Designing a minibinder against the exposed strands of PaaI

The target is the acyl-coenzyme A thioesterase PaaI, an enzyme associated with bacterial phenylacetate breakdown. The chosen site poses a mixed chemical problem. Strands offer greasy side chains and exposed backbone, while the loops around them carry positive charge. A binder has to cover the greasy part without burying unpaired polar groups, and has to meet the charged rim on acceptable terms. The binder here is a 90-residue helical minibinder, altered by one or two edits at a time, each time starting from the running best. No one made or tested any of these proteins: the structures are computed models, and every statement about binding is a prediction.

Target sequence: MSVGEKDKFAKHCGIELIEAGEGRAKAKMEIQPFHFNGVGIVQGGAIFTLADLTFAAASNSHDHVAVAINTNISFIKATKSGTLYAEAKEINPRGRVGSYSVTVTNDEEEVIAVFEGLAYRKF
Starting binder sequence: SEEEEIDEVVEALKELIVELAKSGDDEALLAVVRYIVSRPEVLRRLIESTAGDSTMTALLYYLLEDAEERGEMTDEEARRVARDFFRAFQ

Backbone model:
């Protein structure tokens, strides 16, 4: 089941899941004026939503359900245009708690944000 | 004191639970969970000690819920788990 297809806020943000499988996921978000905060850069919340959806897709890319128990994001670089890309990678393939890293980059492959997530794997 | 000994055990169990949950040693993790549910004083103290640590609370909750669903608790043990969570987080 694709968690990205049921996330109406992510769909409103224009987030597109590119792929998910084997503990990995990739998504993108084309920057639009409605993403901007009051100073004209992309809202941290939109960046978080992109990273969080990508994490959810990666953690749920196996035959079991995984639920988030912790997330953290660090914003590295402000951005105003183009497309943002998120790539999630699974750190530990086994265990009841999965750890995931998500890197958000722009069209120039510059790091915009780094995200960490922990998910409980329901076997 | 007995309270200090229980507190030391509880802190060690929290560290061990996280380590085992991440490493995938599911047999050892189940053994730790069964130990906890069989020891009412440890169970209560462990649950209370997660106050203010939402990650540890969630992990413990899901581990105990899974143990119950798998039949690893008696009905009395499951009621104790539910009661101890209710008391700790009301």
């Amino acid at each position: 089941m694709s968690v990205g297809e049921k996330d109406k806020f992510a769909k409103h943000c224009g987030i597109e899941l590119i792929e998910a499988g084997e503990g990995r996921a990739k998504a993108k978000m084309e920057i639009q004026p409605f993403h901007f905060n009051g100073v004209g850069i992309v809202q941290g919340g939109a960046i978080f939503t992109l990273a969080d959806l990508t994490f959810a897709a990666a953690s749920n890319s196996h035959d079991h359900v995984a639920v988030a128990i912790n997330t953290n994001i660090s914003f590295i670089k402000a951005t105003k245009s183009g497309t943002l890309y998120a790539e999630a990678k699974e750190i530990n393939p086994r265990g009841r708690v999965g750890s995931y890293s998500v890197t958000v980059t722009n069209d120039e492959e510059e790091v915009i944000a780094v995200f960490e997530g922990l998910a409980y794997r329901k076997f | 004191s007995e309270e200090e000994e229980i507190d030391e055990v509880v802190e060690a169990l929290k560290e061990l639970i996280v380590e085992l949950a991440k490493s995938g040693d599911d047999e050892a993790l189940l053994a730790v969970v069964r130990y906890i549910v069989s020891r009412p004083e440890v169970l209560r103290r462990l649950i209370e000690s997660t106050a203010g640590d939402s990650t540890m609370t969630a992990l413990l909750y899901y581990l105990l819920e899974d143990a119950e669903e798998r039949g690893e608790m008696t009905d009395e043990e499951a009621r104790r788990v539910a009661r101890d969570f209710f008391r700790a987080f009301q």

On the target, V67, I69, V97, L118 and Y120 form the greasy strand surface, with N70 beside them. N92, R94, G95, R96, K122 and F123 lie in the neighboring loops. The starting binder met this surface mostly with its helix 4, where T55, A58, L59, Y62, L63, E65, D66 and R70 all made contacts. A21 and K22, at the end of helix 1, reached V97, and L29 of helix 2 lay against R96. This starting design was the first running best.

The first candidate carried A58D and L59Y together, and the predicted verdict was strongly detrimental. In the running best, binder A58 touched target I69, while L59 sat against V97 and Y120. With both edits in place, the model no longer placed either residue reliably. An acid facing a greasy strand is a plausible problem, but the pair was never separated, so neither edit can be blamed alone. The running best stayed as it was.

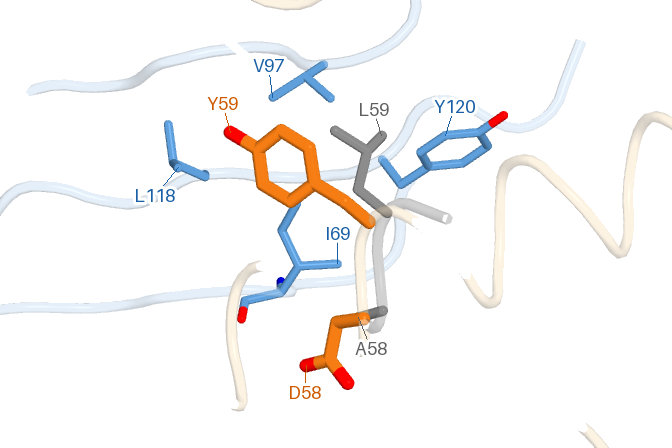
Close-up of A58D and L59Y, with the old side chains in gray, the new ones in orange and target residues I69, V97, L118 and Y120 in blue. Dashes in these pictures mark polar contacts in a single prediction; only those that persist from model to model count as bonds in the text.

Once A58L was introduced, the interaction between this binder and the target was predicted to strengthen. Position 58 still rested on I69, now with a larger greasy side chain, and the side chain of nearby T55 gained a hydrogen bond to the backbone of I69. The likely reason is that leucine covers more of the greasy strand than alanine can. A58L was carried forward.

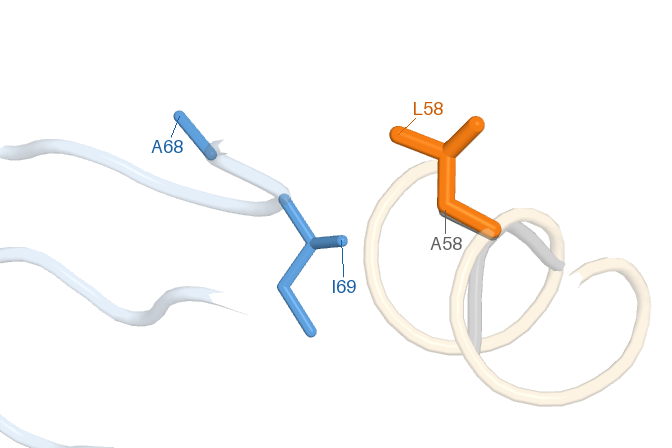
Close-up of A58L beside target residues A68 and I69.

Relative to the running best, L58E was predicted to make the binder a poorer binder of the target. The glutamate still lay against I69, so contact alone did not preserve the benefit of leucine. Elsewhere, binder E65 lost its salt bridge with target K122. A charged group probably suits the neighborhood of I69 less well than a greasy one. L58 was kept.

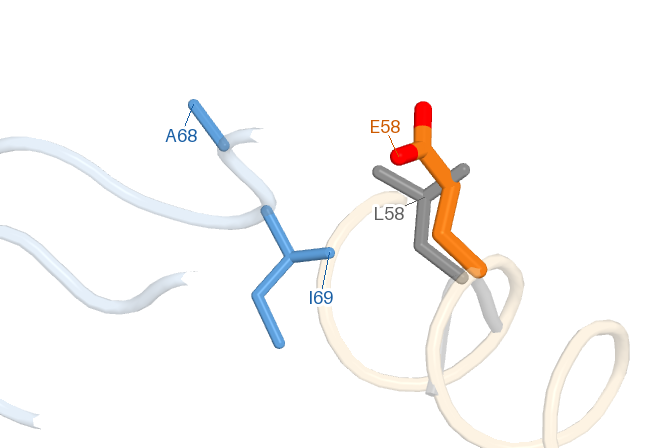
Close-up of L58E beside target residues A68 and I69.

The T55S variant was scored next, and the predicted verdict was detrimental. T55 had touched I69 and N70 and had hydrogen-bonded to both N70 and the backbone of I69. S55 kept only its packing against N70, and the E65 salt bridge with K122 disappeared as well. Serine has the same hydroxyl but lacks threonine's methyl group, which may have helped hold the side chain in place. T55 was kept.

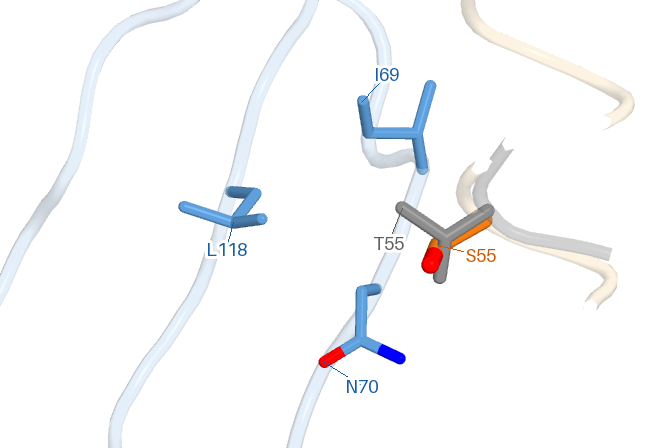
Close-up of T55S near target residues I69, N70 and L118.

Once L59K was introduced, the interaction between this binder and the target was predicted to weaken greatly. L59 had filled a spot against V97 and Y120, and the model could not settle on a dependable position for the lysine. A positive charge pressed toward a greasy patch is costly unless something compensates for it, which may be the trouble here. The running best kept L59.

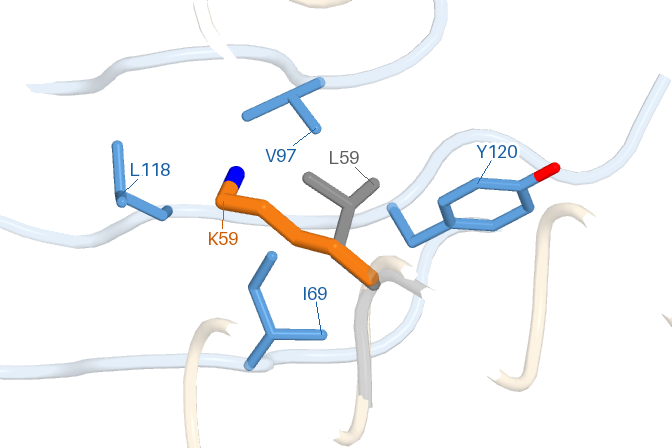
Close-up of L59K, laid onto the earlier design's pose, with target residues I69, V97, L118 and Y120.

Relative to the running best, L29Y was predicted to make the binder a much poorer binder of the target. The edited residue, in helix 2, still lay against R96, and the backbone of Y62 even gained a hydrogen bond to Y120. Against that, L59 lost its contact with V97, and E65 lost its salt bridge with K122. The bulkier ring may have disturbed the fit of helix 4, but the contacts do not fully explain so large a drop. L29 remained.

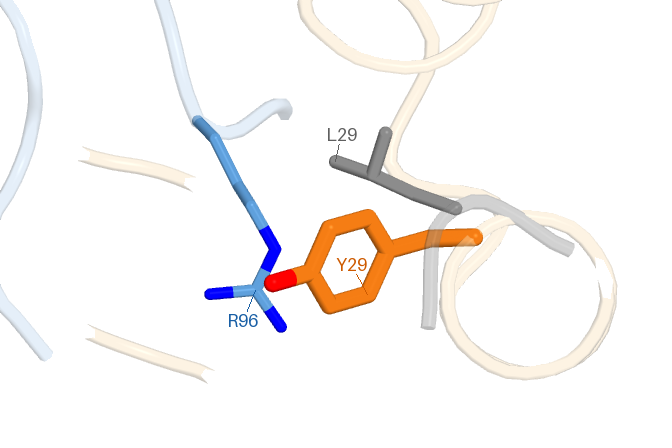
Close-up of L29Y beside target residue R96.

The K22F variant was scored, and the predicted verdict was beneficial. K22, at the end of helix 1, had rested on V97 and made a backbone hydrogen bond to N92. F22 gave up that bond but covered both V97 and L118. Exchanging a charged side chain for an aromatic one probably suited this greasy patch. K22F joined the running best.

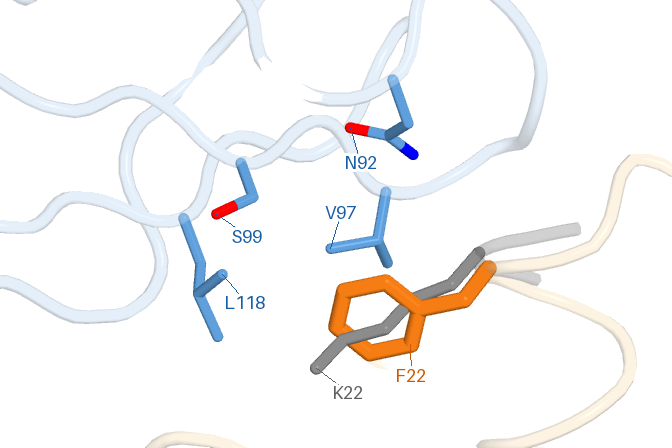
Close-up of K22F near target residues N92, V97, S99 and L118.

Once Y62N was introduced, the interaction between this binder and the target was predicted to weaken. Y62 had spread across V67, I69 and Y120, whereas N62 reached only Y120. The smaller, more polar side chain likely left much of the greasy surface uncovered. Y62 was retained.

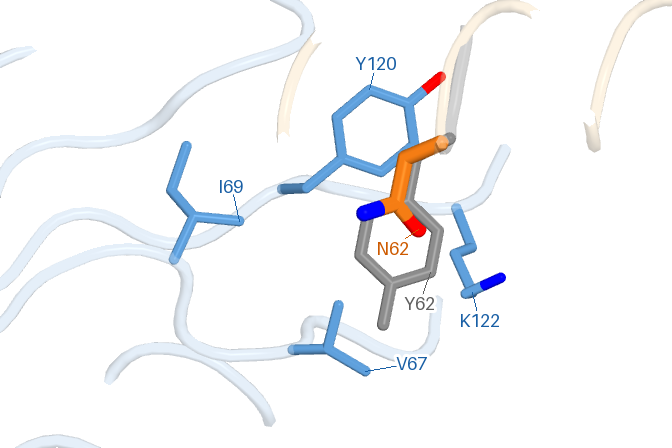
Close-up of Y62N near target residues V67, I69, Y120 and K122.

Relative to the running best, R70L was predicted to make the binder a better binder of the target. R70, near the end of helix 4, had sat close to R96, positive beside positive. L70 instead lay against F123, and D26 and L30 of helix 2 gathered on the same ring. D66 switched its salt bridge from R96 to K122, while T55 lost its hydrogen bond to the backbone of I69. Removing a like charge and adding a greasy contact both plausibly helped. R70L was carried forward.

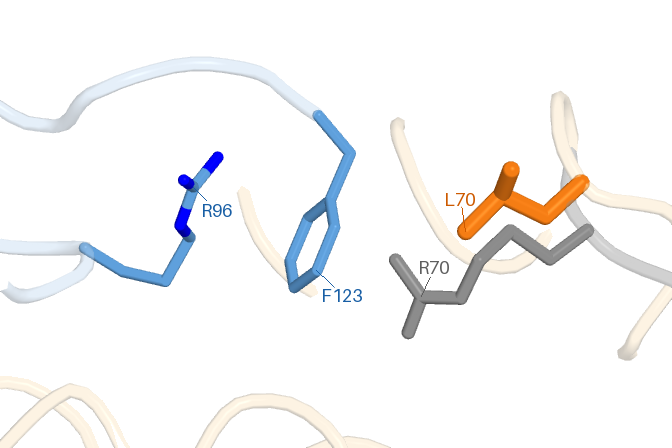
Close-up of R70L near target residues R96 and F123.

The L58V variant was scored, and the predicted verdict was detrimental. V58 still touched I69, but T55 lost its packing against both I69 and N70. Valine is greasy yet shorter than leucine, so it may simply have filled the space less well. L58 stayed.

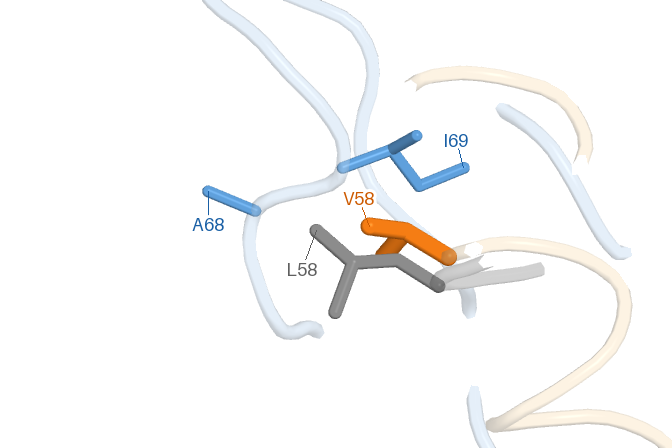
Close-up of L58V beside target residues A68 and I69.

Once F22E was introduced, the interaction between this binder and the target was predicted to weaken. F22 had covered V97 and L118, while E22 made only loose contact with R94 and G95. Neighboring A21 also lost its packing against V97 and its backbone hydrogen bonding with that residue. Being near an arginine apparently did not repay the acid for the lost greasy contact. F22 was kept.

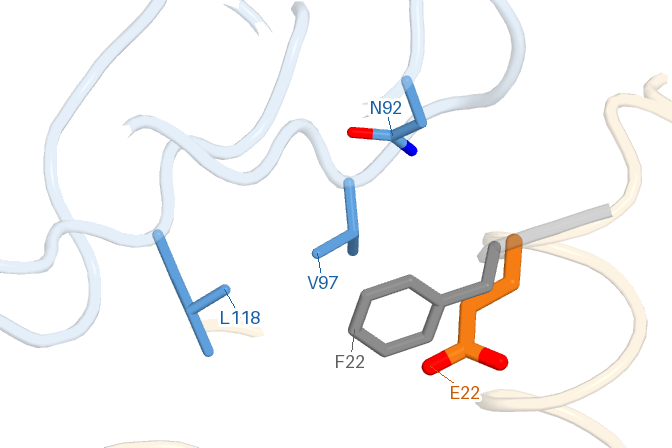
Close-up of F22E near target residues N92, V97 and L118.

Relative to the running best, G24M and Y62F together were predicted to make the binder a much poorer binder of the target. M24, in the loop after helix 1, now lay against R94, where G24 had made only slight contact. F62 still covered V67, I69 and Y120, and its backbone gained a hydrogen bond to Y120. Meanwhile D26 and L30 came away from F123, and D66 gained a salt bridge with R96 but lost its hydrogen bond to the backbone of F123. The losses around F123 fit the result, but which edit caused them is unknown. Neither was adopted.

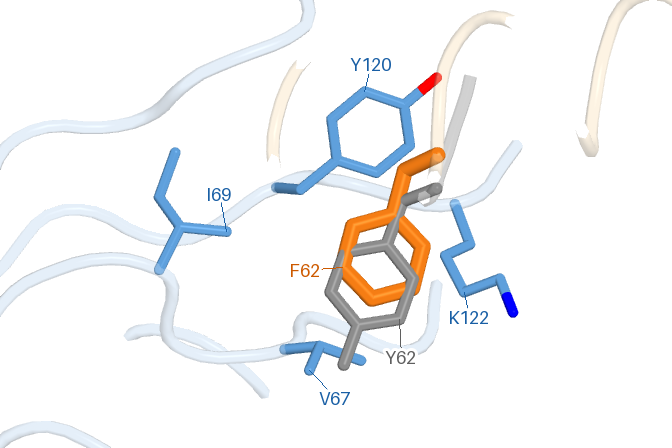
Close-up of Y62F, from the candidate that also carried G24M, near target residues V67, I69, Y120 and K122.

The L63K variant was scored, and the predicted verdict was strongly detrimental. L63 had rested on Y120, and with lysine there the model gave no trustworthy placement. As at position 59, putting a charge in place of a greasy contact is the likeliest difficulty. L63 was kept.

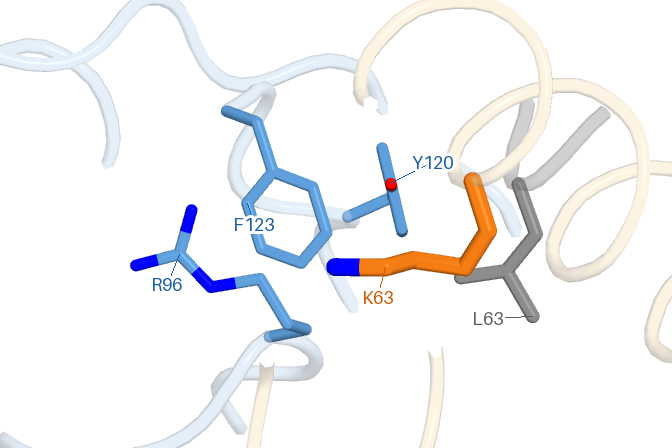
Close-up of L63K, laid onto the earlier design's pose, with target residues R96, Y120 and F123.

Once E69K and E77Q were introduced together, the interaction between this binder and the target was predicted to strengthen. Neither E69 in helix 4 nor E77 in helix 5 had held a steady contact with the target. K69 came near K122, a pairing of like charges that would not normally be expected to help, and Q77 still touched nothing consistently. T55 regained its hydrogen bond to the backbone of I69, while L63 lost its packing against Y120. These contacts do not clearly explain the gain, nor do they show which edit mattered. Both were carried forward.

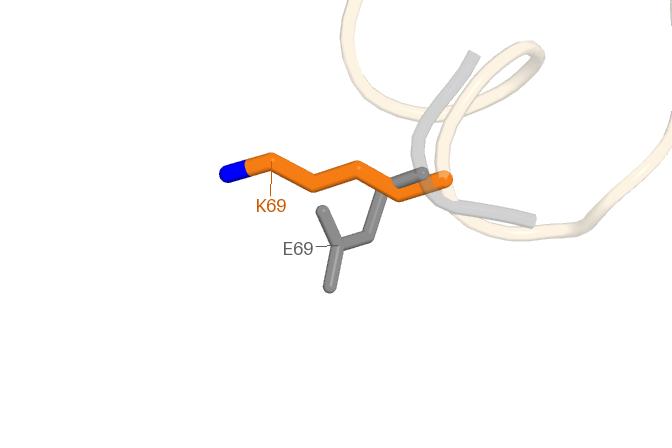
Close-up of E69K, from the candidate that also carried E77Q, with no target residue near enough to be drawn.

Relative to the running best, E48Q and L58N together were predicted to make the binder a much poorer binder of the target. Position 48, in helix 3, had no steady target contact before or after. N58 still touched I69, but T55 lost its hydrogen bond to the backbone of I69, and both L30 and D66 lost packing against F123. Y62 gained a contact with K122. A polar group facing I69 may have contributed, though the edits were not tested apart. Neither was kept.

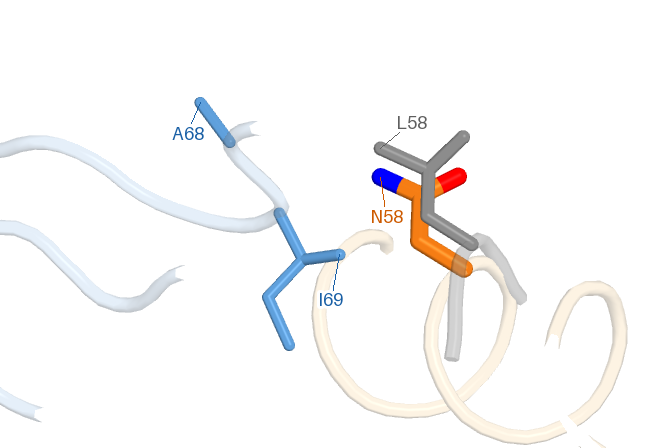
Close-up of L58N, from the candidate that also carried E48Q, beside target residues A68 and I69.

F22S and G24S were scored together, and the predicted verdict was strongly detrimental. F22 had lain against V97, whereas S22 only grazed N92, R94 and G95. S24 settled against R94, and A21 lost its packing against V97. The small, polar serine at position 22 could not replace the phenylalanine's greasy contact, though the share owed to G24S is unknown. The running best was unchanged.

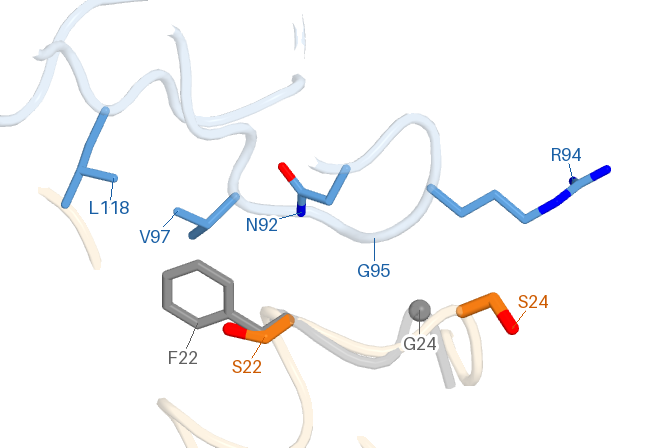
Close-up of F22S and G24S near target residues N92, R94, G95, V97 and L118.

Once A21G was introduced, the interaction between this binder and the target was predicted to weaken greatly. A21 had shared backbone hydrogen bonds with R96 and V97 and touched V97 with its small side chain. The model could not place G21 with any assurance. Glycine lacks that side chain and is more flexible, so it may hold this backbone pairing less firmly. A21 stayed.

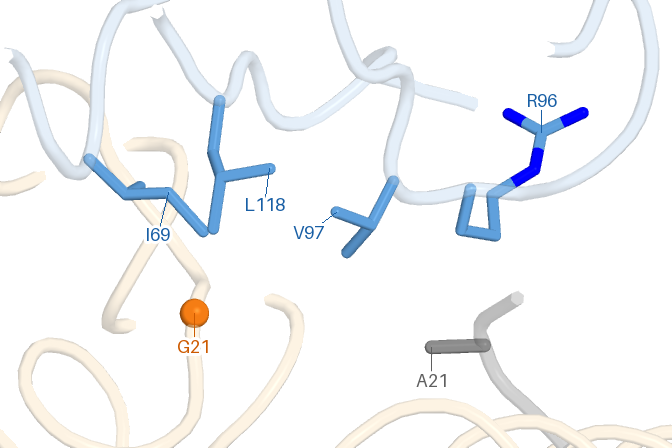
Close-up of A21G, laid onto the earlier design's pose, with target residues I69, R96, V97 and L118.

Relative to the running best, L29Q was predicted to make the binder a poorer binder of the target. L29 had rested on R96, but Q29 kept no lasting contact there. L63 regained its packing against Y120, which evidently did not make up the difference. Losing the greasy contact with the arginine is the simplest explanation. L29 was kept.

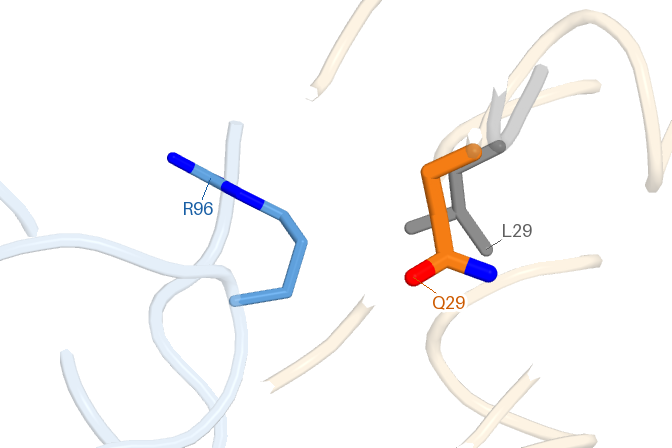
Close-up of L29Q beside target residue R96.

L29H and D66V were scored together, and the predicted verdict was strongly detrimental. L29 had touched R96, while D66 had formed a salt bridge with K122, hydrogen bonds to Y120 and the backbone of F123, and packing against both rings. Neither new residue was placed dependably. Valine cannot replace the acid's charge or hydrogen bonds, but L29H may also have contributed. Neither edit was adopted.

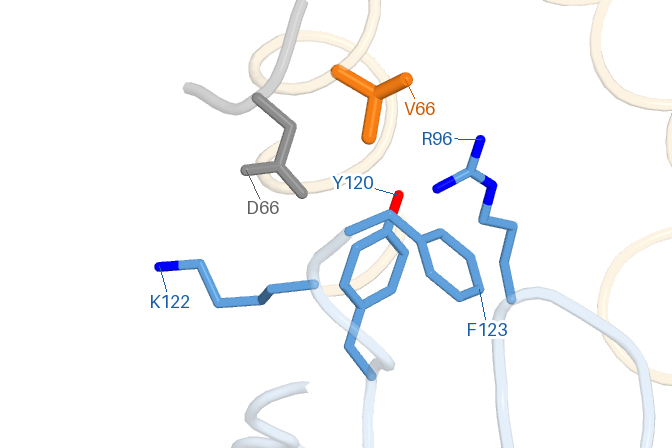
Close-up of D66V, from the candidate that also carried L29H, near target residues R96, Y120, K122 and F123.

The overall best was therefore the starting design with A58L, K22F, R70L, E69K and E77Q, and it was predicted to bind far better than the start.

Final binder sequence: SEEEEIDEVVEALKELIVELAFSGDDEALLAVVRYIVSRPEVLRRLIESTAGDSTMTLLLYYLLEDAEKLGEMTDEQARRVARDFFRAFQ

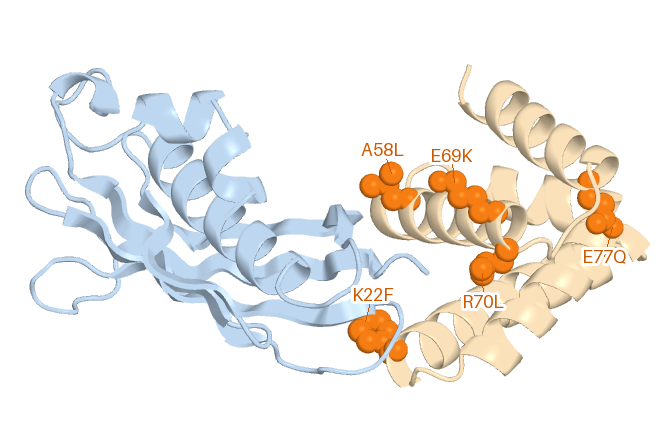
The whole final complex, with PaaI in pale blue, the binder in pale orange and the side chains that differ from the start shown as orange spheres.

What this target wants, as far as the predictions can say, is a well-fitted greasy face on helix 4, held in place by polar contacts at its edges. At position 58 they favor leucine over alanine, valine and glutamate against I69. They also favor leucine at 59 and 63, where lysine fared very badly, and tyrosine at 62, where asparagine covered less of the strands. Threonine at 55 outdid serine, so even a methyl group can matter beside a hydrogen bond.

At the end of helix 1, the predictions favor phenylalanine at 22, facing V97, and alanine rather than glycine at 21, where the backbones pair. Leucine at 29 was preferred to tyrosine and glutamine against R96, and leucine at 70 was preferred to arginine beside F123. Acids at 65 and 66 can answer K122, although D66 was tested only alongside another edit.

The main things to avoid are charged or small polar side chains facing the greasy strands, and extra bulk at 29. Changes at G24 came only in poor pairs, so its own role remains open. Like charges call for similar care: removing R70 went with a predicted gain, yet so did the pair that placed K69 near K122. Nor is touching the target enough, since several weaker candidates kept their local contact while losing others nearby.